Substitutions at the interface between a nanobody and a Paenibacillus carrier domain-containing protein

The target, taken from a carrier domain-containing protein of Paenibacillus, had the sequence: MLYLNEQVIEETVKNYVKEFDRTTNLLGVTSVRNIIYILTDLENELGFQINDSFVREIKDLTVEKLIEVIPKHLK

The starting binder, a 122-residue nanobody, had the sequence: EVQLVESGGGLVQPGRSLTLSCAASGFTSPLAIMGWYRQAPGKQRELVAAILAVNTFPADSVKGRFTISRDNAKNSIYLQMNSLRPEDTALYYCALYPYLGSFSRPSPEQYWGQGTQVTVSS

Here is the predicted structure of the unmutated complex.
């Protein structure tokens, strides 16, 4: 379960960013528009909900943070 | 329709401080992403800092000198610019993406203000 979510998160980011690791600051390598696309794609694919609680936990925009936070917000 | 109005720009000496303000009118949301961009003559527009809810994301080039903040009651964001340098000279734009959620339109809309000029010079 956690392994599958990590794979979906990484593959979704690959649609918008060619080179990154889990600690790459995504705002340093792609646009705010693409960050929105990444988040809404993940919301749809993983079935979590983007709400105030979720966005407050995103303290940095990295794949590592997404892997940490998204599982807490799955339906 | 969302409108963004920037203010607070001006001519200042190197090492001084300025605070930019951006008032949004029309529909906004706590899930909106807002930010500051800047464009110097002959250069591409670049992100200066973004804010999502309470979390701030300054660009590396201004980290430690510039601070973005948000006042949801006033639908406003601010950019505190300290230790200004001549290379910070640019037209500063406020930007807003008004919606981040499950029923996003196919392409998120981005709104821009008209900009406020910051000139750092002796």
């Amino acid at each position: 379960m956690l392994y599958l979510n990590e794979q979906v998160i990484e593959e979704t980011v690959k649609n918008y960013v060619k080179e990154f690791d889990r600690t790459t600051n995504l705002l340093g390598v792609t646009s705010v528009r693409n960050i929105i696309y990444i988040l809404t794609d993940l919301e749809n694919e993983l079935g979590f909900q983007i709400n105030d609680s979720f966005v407050r936990e995103i303290k940095d925009l990295t794949v590592e943070k997404l892997i940490e936070v998204i599982p807490k917000h799955l339906k | 329709e969302v409108q963004l109005v920037e203010s607070g720009g001006g001519l200042v000496q190197p090492g001084r401080s300025l605070t930019l303000s951006c008032a949004a009118s029309g529909f906004t949301s706590p899930l909106a992403i807002m930010g500051w961009y800047r464009q110097a003559p002959g250069k591409q527009r670049e992100l200066v800092a973004a804010i999502l809810a309470v979390n701030t994301f300054p660009a590396d080039s201004v980290k430690g000198r510039f601070t973005i903040s948000r006042d949801n009651a006033k639908n406003s964001i601010y950019l505190q610019m300290n230790s200004l340098r001549p290379e910070d000279t640019a037209l500063y734009y406020c930007a807003l993406y008004p919606y981040l959620g499950s029923f996003s339109r196919p392409s998120p809309e981005q709104y821009w203000g008209q900009g406020t000029q910051v000139t750092v010079s002796s």

Residues were numbered sequentially along each chain, not by an antibody scheme, and those not labelled as the target's belong to the binder. In the starting model, CDR2 lay against target V55 to L61, where a helix gives way to a loop, and reached target L27. CDR3 met the helical face bearing target V32, R33, I36 and Y37, while CDR1 bridged the two regions. All structures and binding effects described here were computed, not observed. Each step was compared with the best design up to that point, termed the parent sequence.

1. V54->S and F57->K altered a valine that touched target R56 and a phenylalanine that lay against target L27, K59, D60 and L61. Carrying both, the binder was predicted to be greatly impaired in binding. No reliable complex emerged. Both substitutions removed nonpolar surface, a plausible cause, but their effects could not be separated.

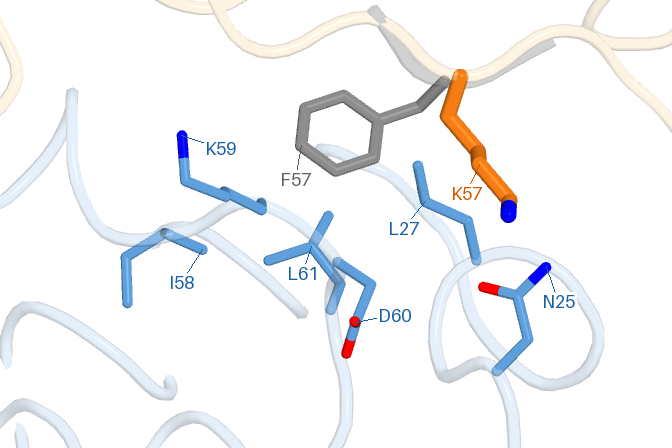
F57->K laid onto the parent pose near target L27, K59, D60 and L61, with the old side chain gray, the new one orange and target residues blue. Here and below, any dashes link polar atoms that lie close in one sampled model; some don't hold up in repeat predictions, and the text doesn't count them.

2. P108->V replaced a CDR3 proline that rested on target I36 and Y37 and hydrogen-bonded through its backbone to target R33. The variant was predicted to bind about as strongly and was not kept. Valine retained only the contact with target Y37, suggesting that the others were dispensable.

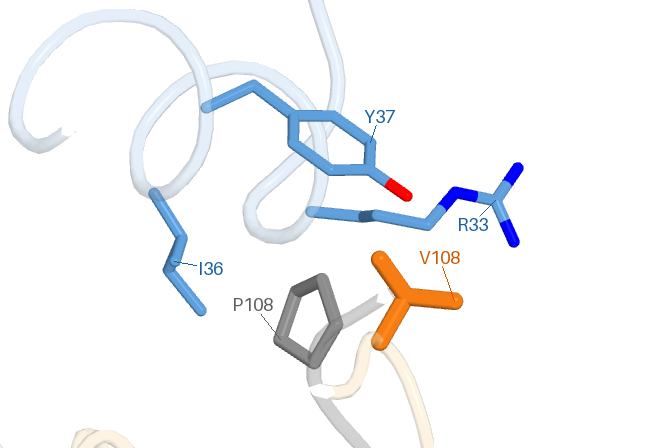
P108->V beside target R33, I36 and Y37.

3. A53->M changed an alanine adjoining target V55, and S104->T a serine with no stable contact. When introduced together, they severely impaired predicted binding. The binder could not be placed with confidence, perhaps because position 53 had little room for a longer side chain.

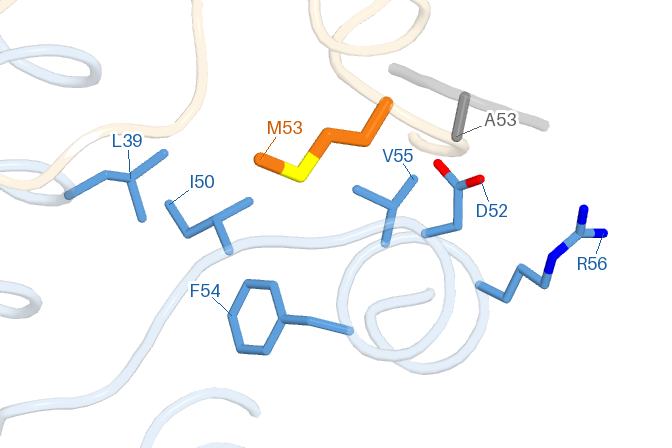
A53->M near target D52, V55 and R56.

4. I33->R and L100->F replaced a CDR1 isoleucine touching target V32 and I36 and a leucine without a steady partner. With both in place, the modelled binder fell far short of the parent sequence. Its position was uncertain. A charge against two aliphatic side chains would be costly, although the phenylalanine may also have contributed.

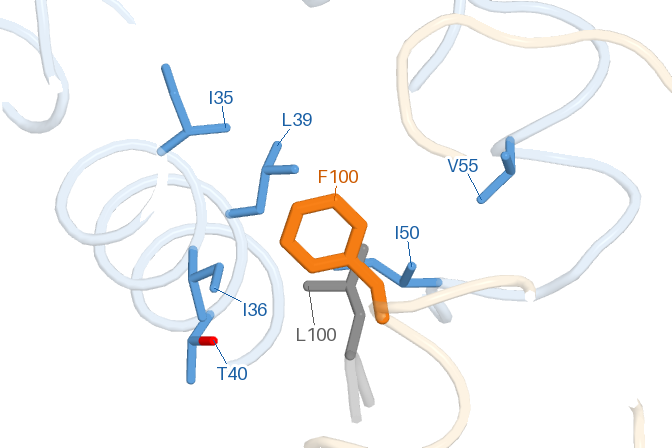
L100->F near target I36, L39, T40 and I50.

5. L100->F was next paired with G101->Y. The leucine had no lasting contact, and the glycine only grazed target E43 and I50. Carrying this pair, the binder was impaired in computed binding. F100 reached target I50, but Y101 found no partner and S102 lost its backbone hydrogen bond to target E43. Two adjacent rings may have shifted the loop.

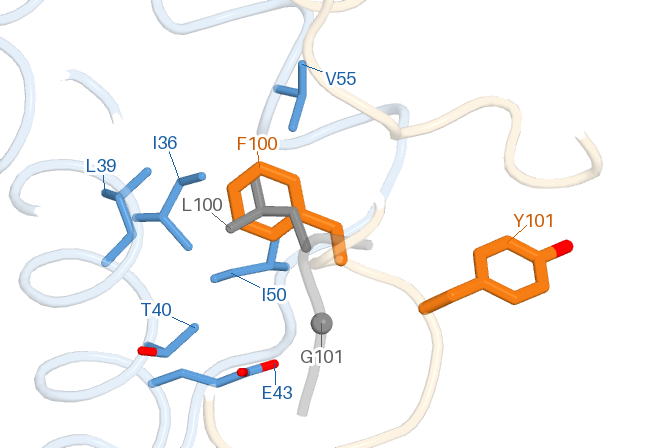
L100->F and G101->Y near target L39, E43 and I50.

6. S102->D replaced the serine that hydrogen-bonded to target E43 through both backbone and side chain. The variant was expected to bind far less strongly. It had no dependable pose, and repulsion between neighbouring carboxylates was the likely reason.

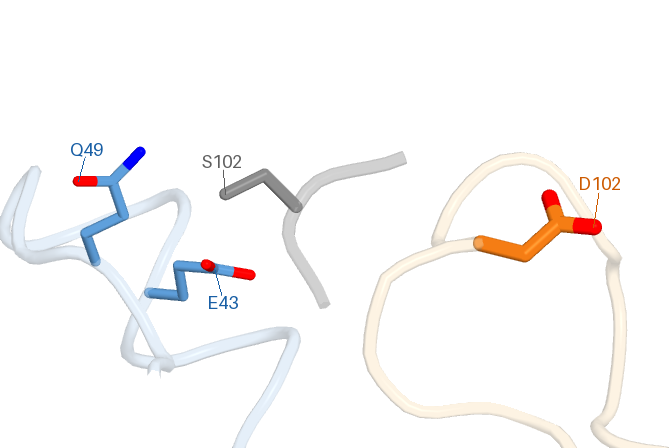
S102->D laid onto the parent pose beside target E43 and Q49.

7. I33->T and P108->T altered two residues that shared target I36 and between them touched target V32, R33 and Y37. Introduced together, they sharply reduced predicted binding. No confident arrangement was found. Since position 108 had tolerated the similarly shaped valine, lost hydrophobic bulk at 33 was the likelier, though unproven, cause.

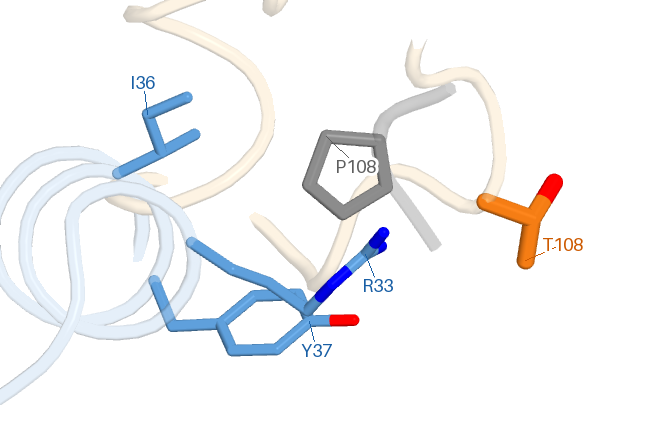
P108->T laid onto the parent pose beside target R33, I36 and Y37.

8. N55->A removed an amide that hydrogen-bonded to the backbone of target V55, R56 and I58. With alanine in place, the binder was predicted to underperform the parent sequence. A55 merely brushed target K59 and D60. New contacts of Y99 with target L39 and R105 with target Y37 apparently could not replace those bonds.

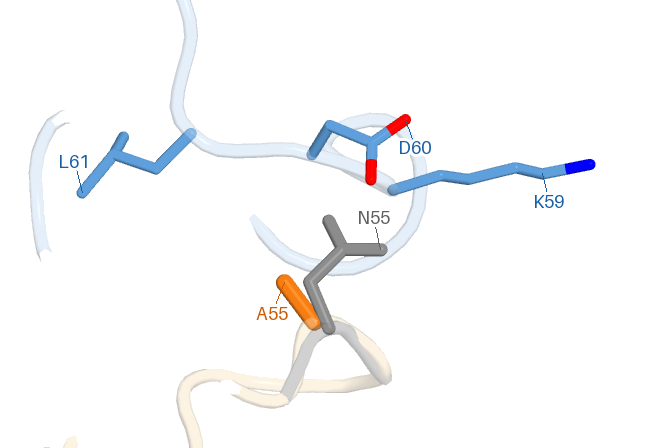
N55->A near target K59, D60 and L61, with the parent laid onto the new pose.

9. L100->V and P106->I changed two CDR3 residues that made no steady contact. Carrying them, the binder was weaker in predicted binding. Neither new residue engaged the target, so the contacts did not explain the result.

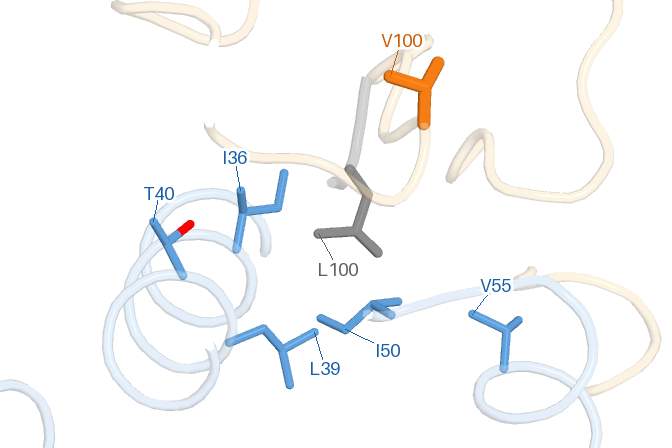
L100->V near target I36, L39 and I50.

10. N55->E and P108->E replaced the asparagine bonded to the target backbone and the proline resting on target I36 and Y37. The variant was computed to bind much less strongly. No reliable complex was obtained. The glutamate side chain cannot donate hydrogen bonds as asparagine does, which may account for part of the loss.

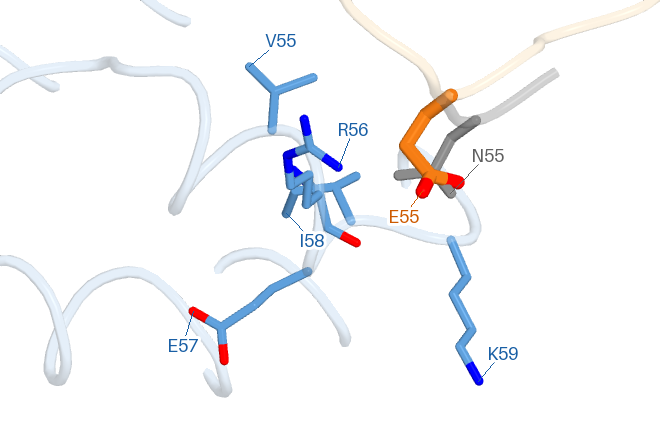
N55->E beside target V55, R56, I58 and K59.

11. F57->L exchanged the ring lying against target L27, K59, D60 and L61 for a branched aliphatic group. When introduced alone, it impaired modelled binding. The pose became uncertain, suggesting that this surface needed the ring's size and flatness as well as its hydrophobicity.

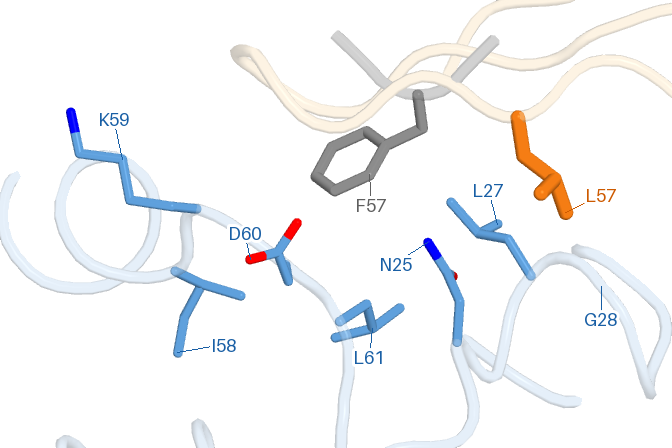
F57->L among target L27, K59, D60 and L61.

12. P106->E and Q110->Y altered two CDR3 residues lacking stable partners. With both in place, the binder was expected to underperform the parent sequence. E106 stayed free, while Y110 touched target V32 and hydrogen-bonded to the backbone of target R33. Y97 lost its packing against that arginine and P108 its bond to it, so the tyrosine may have competed with existing interactions.

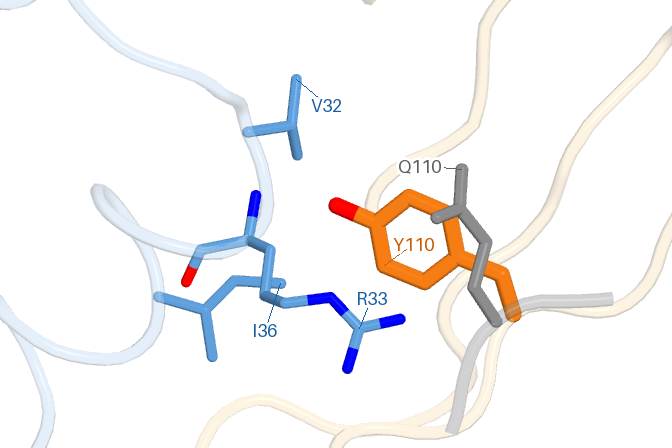
Q110->Y beside target V32, R33 and I36.

13. Y99->L replaced a CDR3 tyrosine with no persistent contact. Carrying leucine, the binder was improved in predicted binding and became the parent sequence. L99 settled against target I36 and I50, probably fitting this nonpolar patch better. A53 gained target R56 and R105 gained target Y16 and Y37, while the backbone hydrogen bonds of S102 and P108 were lost.

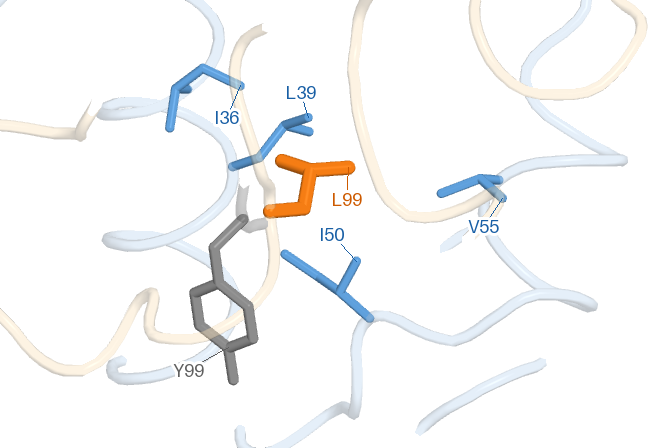
Y99->L among target I36, L39, I50 and V55.

14. V54->E and Y97->F changed a valine that now only grazed target R56 and a tyrosine lying on target V32 and I36. The variant was predicted to bind more strongly, and both substitutions were carried forward. E54 formed a salt bridge with target R56, and F97 kept the ring's contacts without the hydroxyl. The charge pair was a plausible source of the gain but was not tested alone.

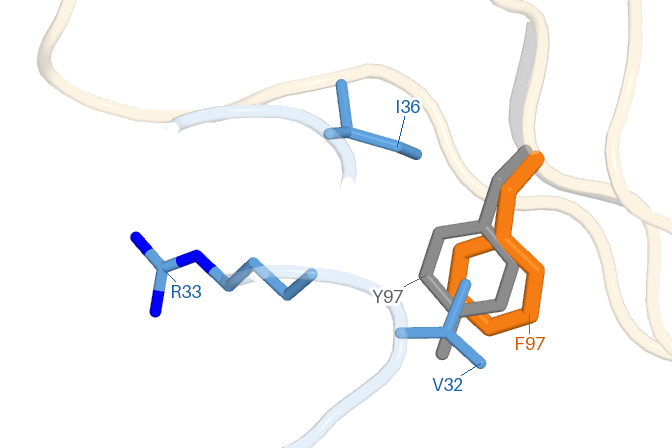
Y97->F beside target V32, R33 and I36.

15. L31->Q replaced a leucine touching target N51 and V55, and R105->Y an arginine engaging target Y16, Y37 and D41. Introduced together, they had little effect on computed binding and were not retained. Q31 kept its packing and hydrogen-bonded to target D52, whereas Y105 kept only target Y37, giving up a hydrogen bond and a salt bridge. These changes may have cancelled, or each mattered little.

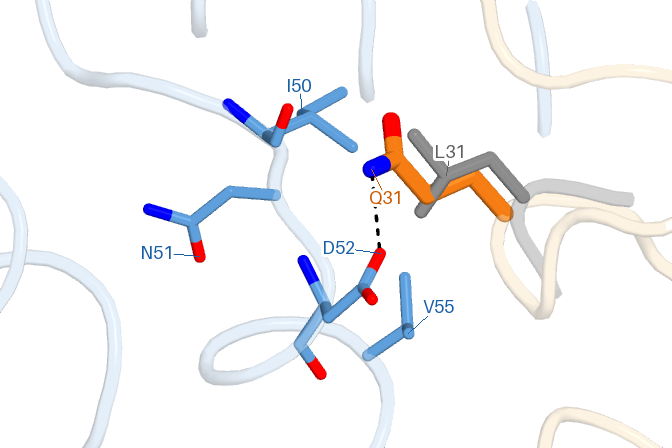
L31->Q beside target N51, D52 and V55.

16. A53->N enlarged the alanine lying against target V55 and R56. With asparagine in place, the binder was predicted to fall far below the parent sequence. N53 touched the same residues, but E54 lost its salt bridge and L99 its contact with target I36. As with methionine, the extra bulk probably disturbed the surrounding fit.

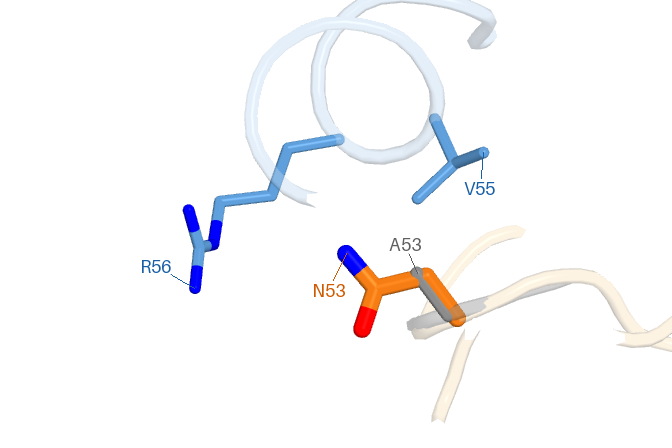
A53->N beside target V55 and R56.

17. P30->V and G101->R replaced a CDR1 proline touching target D52 and a glycine without steady contact. Carrying both, the binder was improved in modelled binding and became the parent sequence. V30 still met target D52, R101 lay against target T40, and I33 reached target I35, although R105 lost its contacts. The added packing may have helped, but neither substitution could be credited individually.

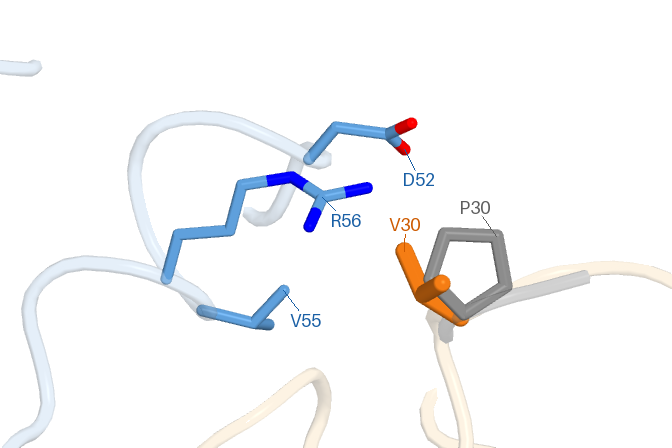
P30->V near target D52, V55 and R56.

18. A53->N and F57->Y altered the alanine beside target V55 and R56 and the ring spanning target L27, K59, D60 and L61. The variant was expected to bind far less strongly. N53 hydrogen-bonded to the backbone of target V55 and R56, yet the E54 salt bridge again disappeared, and Y57 retained only target L27. Crowding at 53 could have sufficed, leaving the tyrosine's effect unresolved.

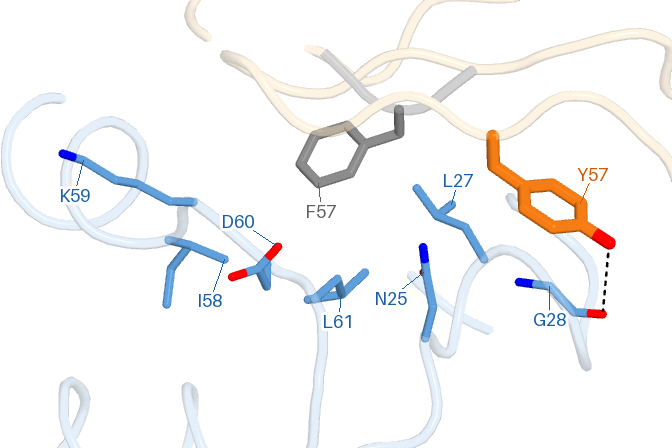
F57->Y among target L27, K59, D60 and L61.

The best design combined P30->V, V54->E, Y97->F, Y99->L and G101->R, and was predicted to bind far better than the starting nanobody. Its sequence was: EVQLVESGGGLVQPGRSLTLSCAASGFTSVLAIMGWYRQAPGKQRELVAAILAENTFPADSVKGRFTISRDNAKNSIYLQMNSLRPEDTALYYCALFPLLRSFSRPSPEQYWGQGTQVTVSS

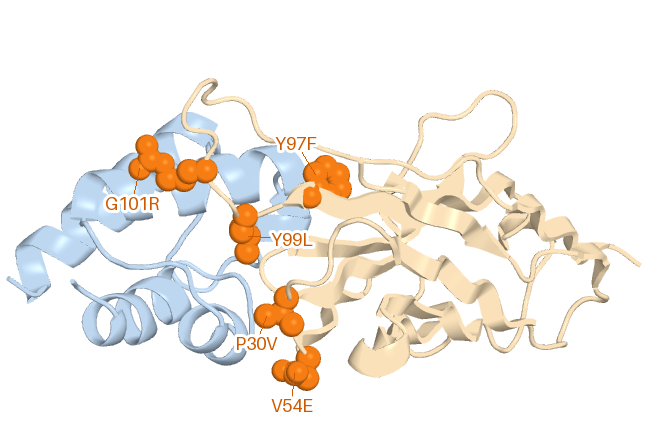
The final complex, with the target pale blue, the binder pale orange and the side chains that differ from the start as orange spheres.

Overall, the predictions favored a closely fitted CDR2, with a small residue at 53, an amide at 55 to bond with the target backbone, and phenylalanine at 57. They also favored nonpolar cover of target V32, I36 and I50, supplied by I33, an aromatic ring at 97 and leucine at 99. An acid at 54 facing target R56, valine at 30 and arginine at 101 were supported only as members of pairs. Position 108 tolerated valine, and the polar contacts of R105 appeared expendable.

The predictions argued against enlarging A53, removing the amide at 55 or the ring at 57, and placing an acid at 102 beside target E43. On the weaker evidence of paired substitutions, they also disfavored polar residues at 33 and replacement of L100 or P106, even though the latter two made no steady contact with the target.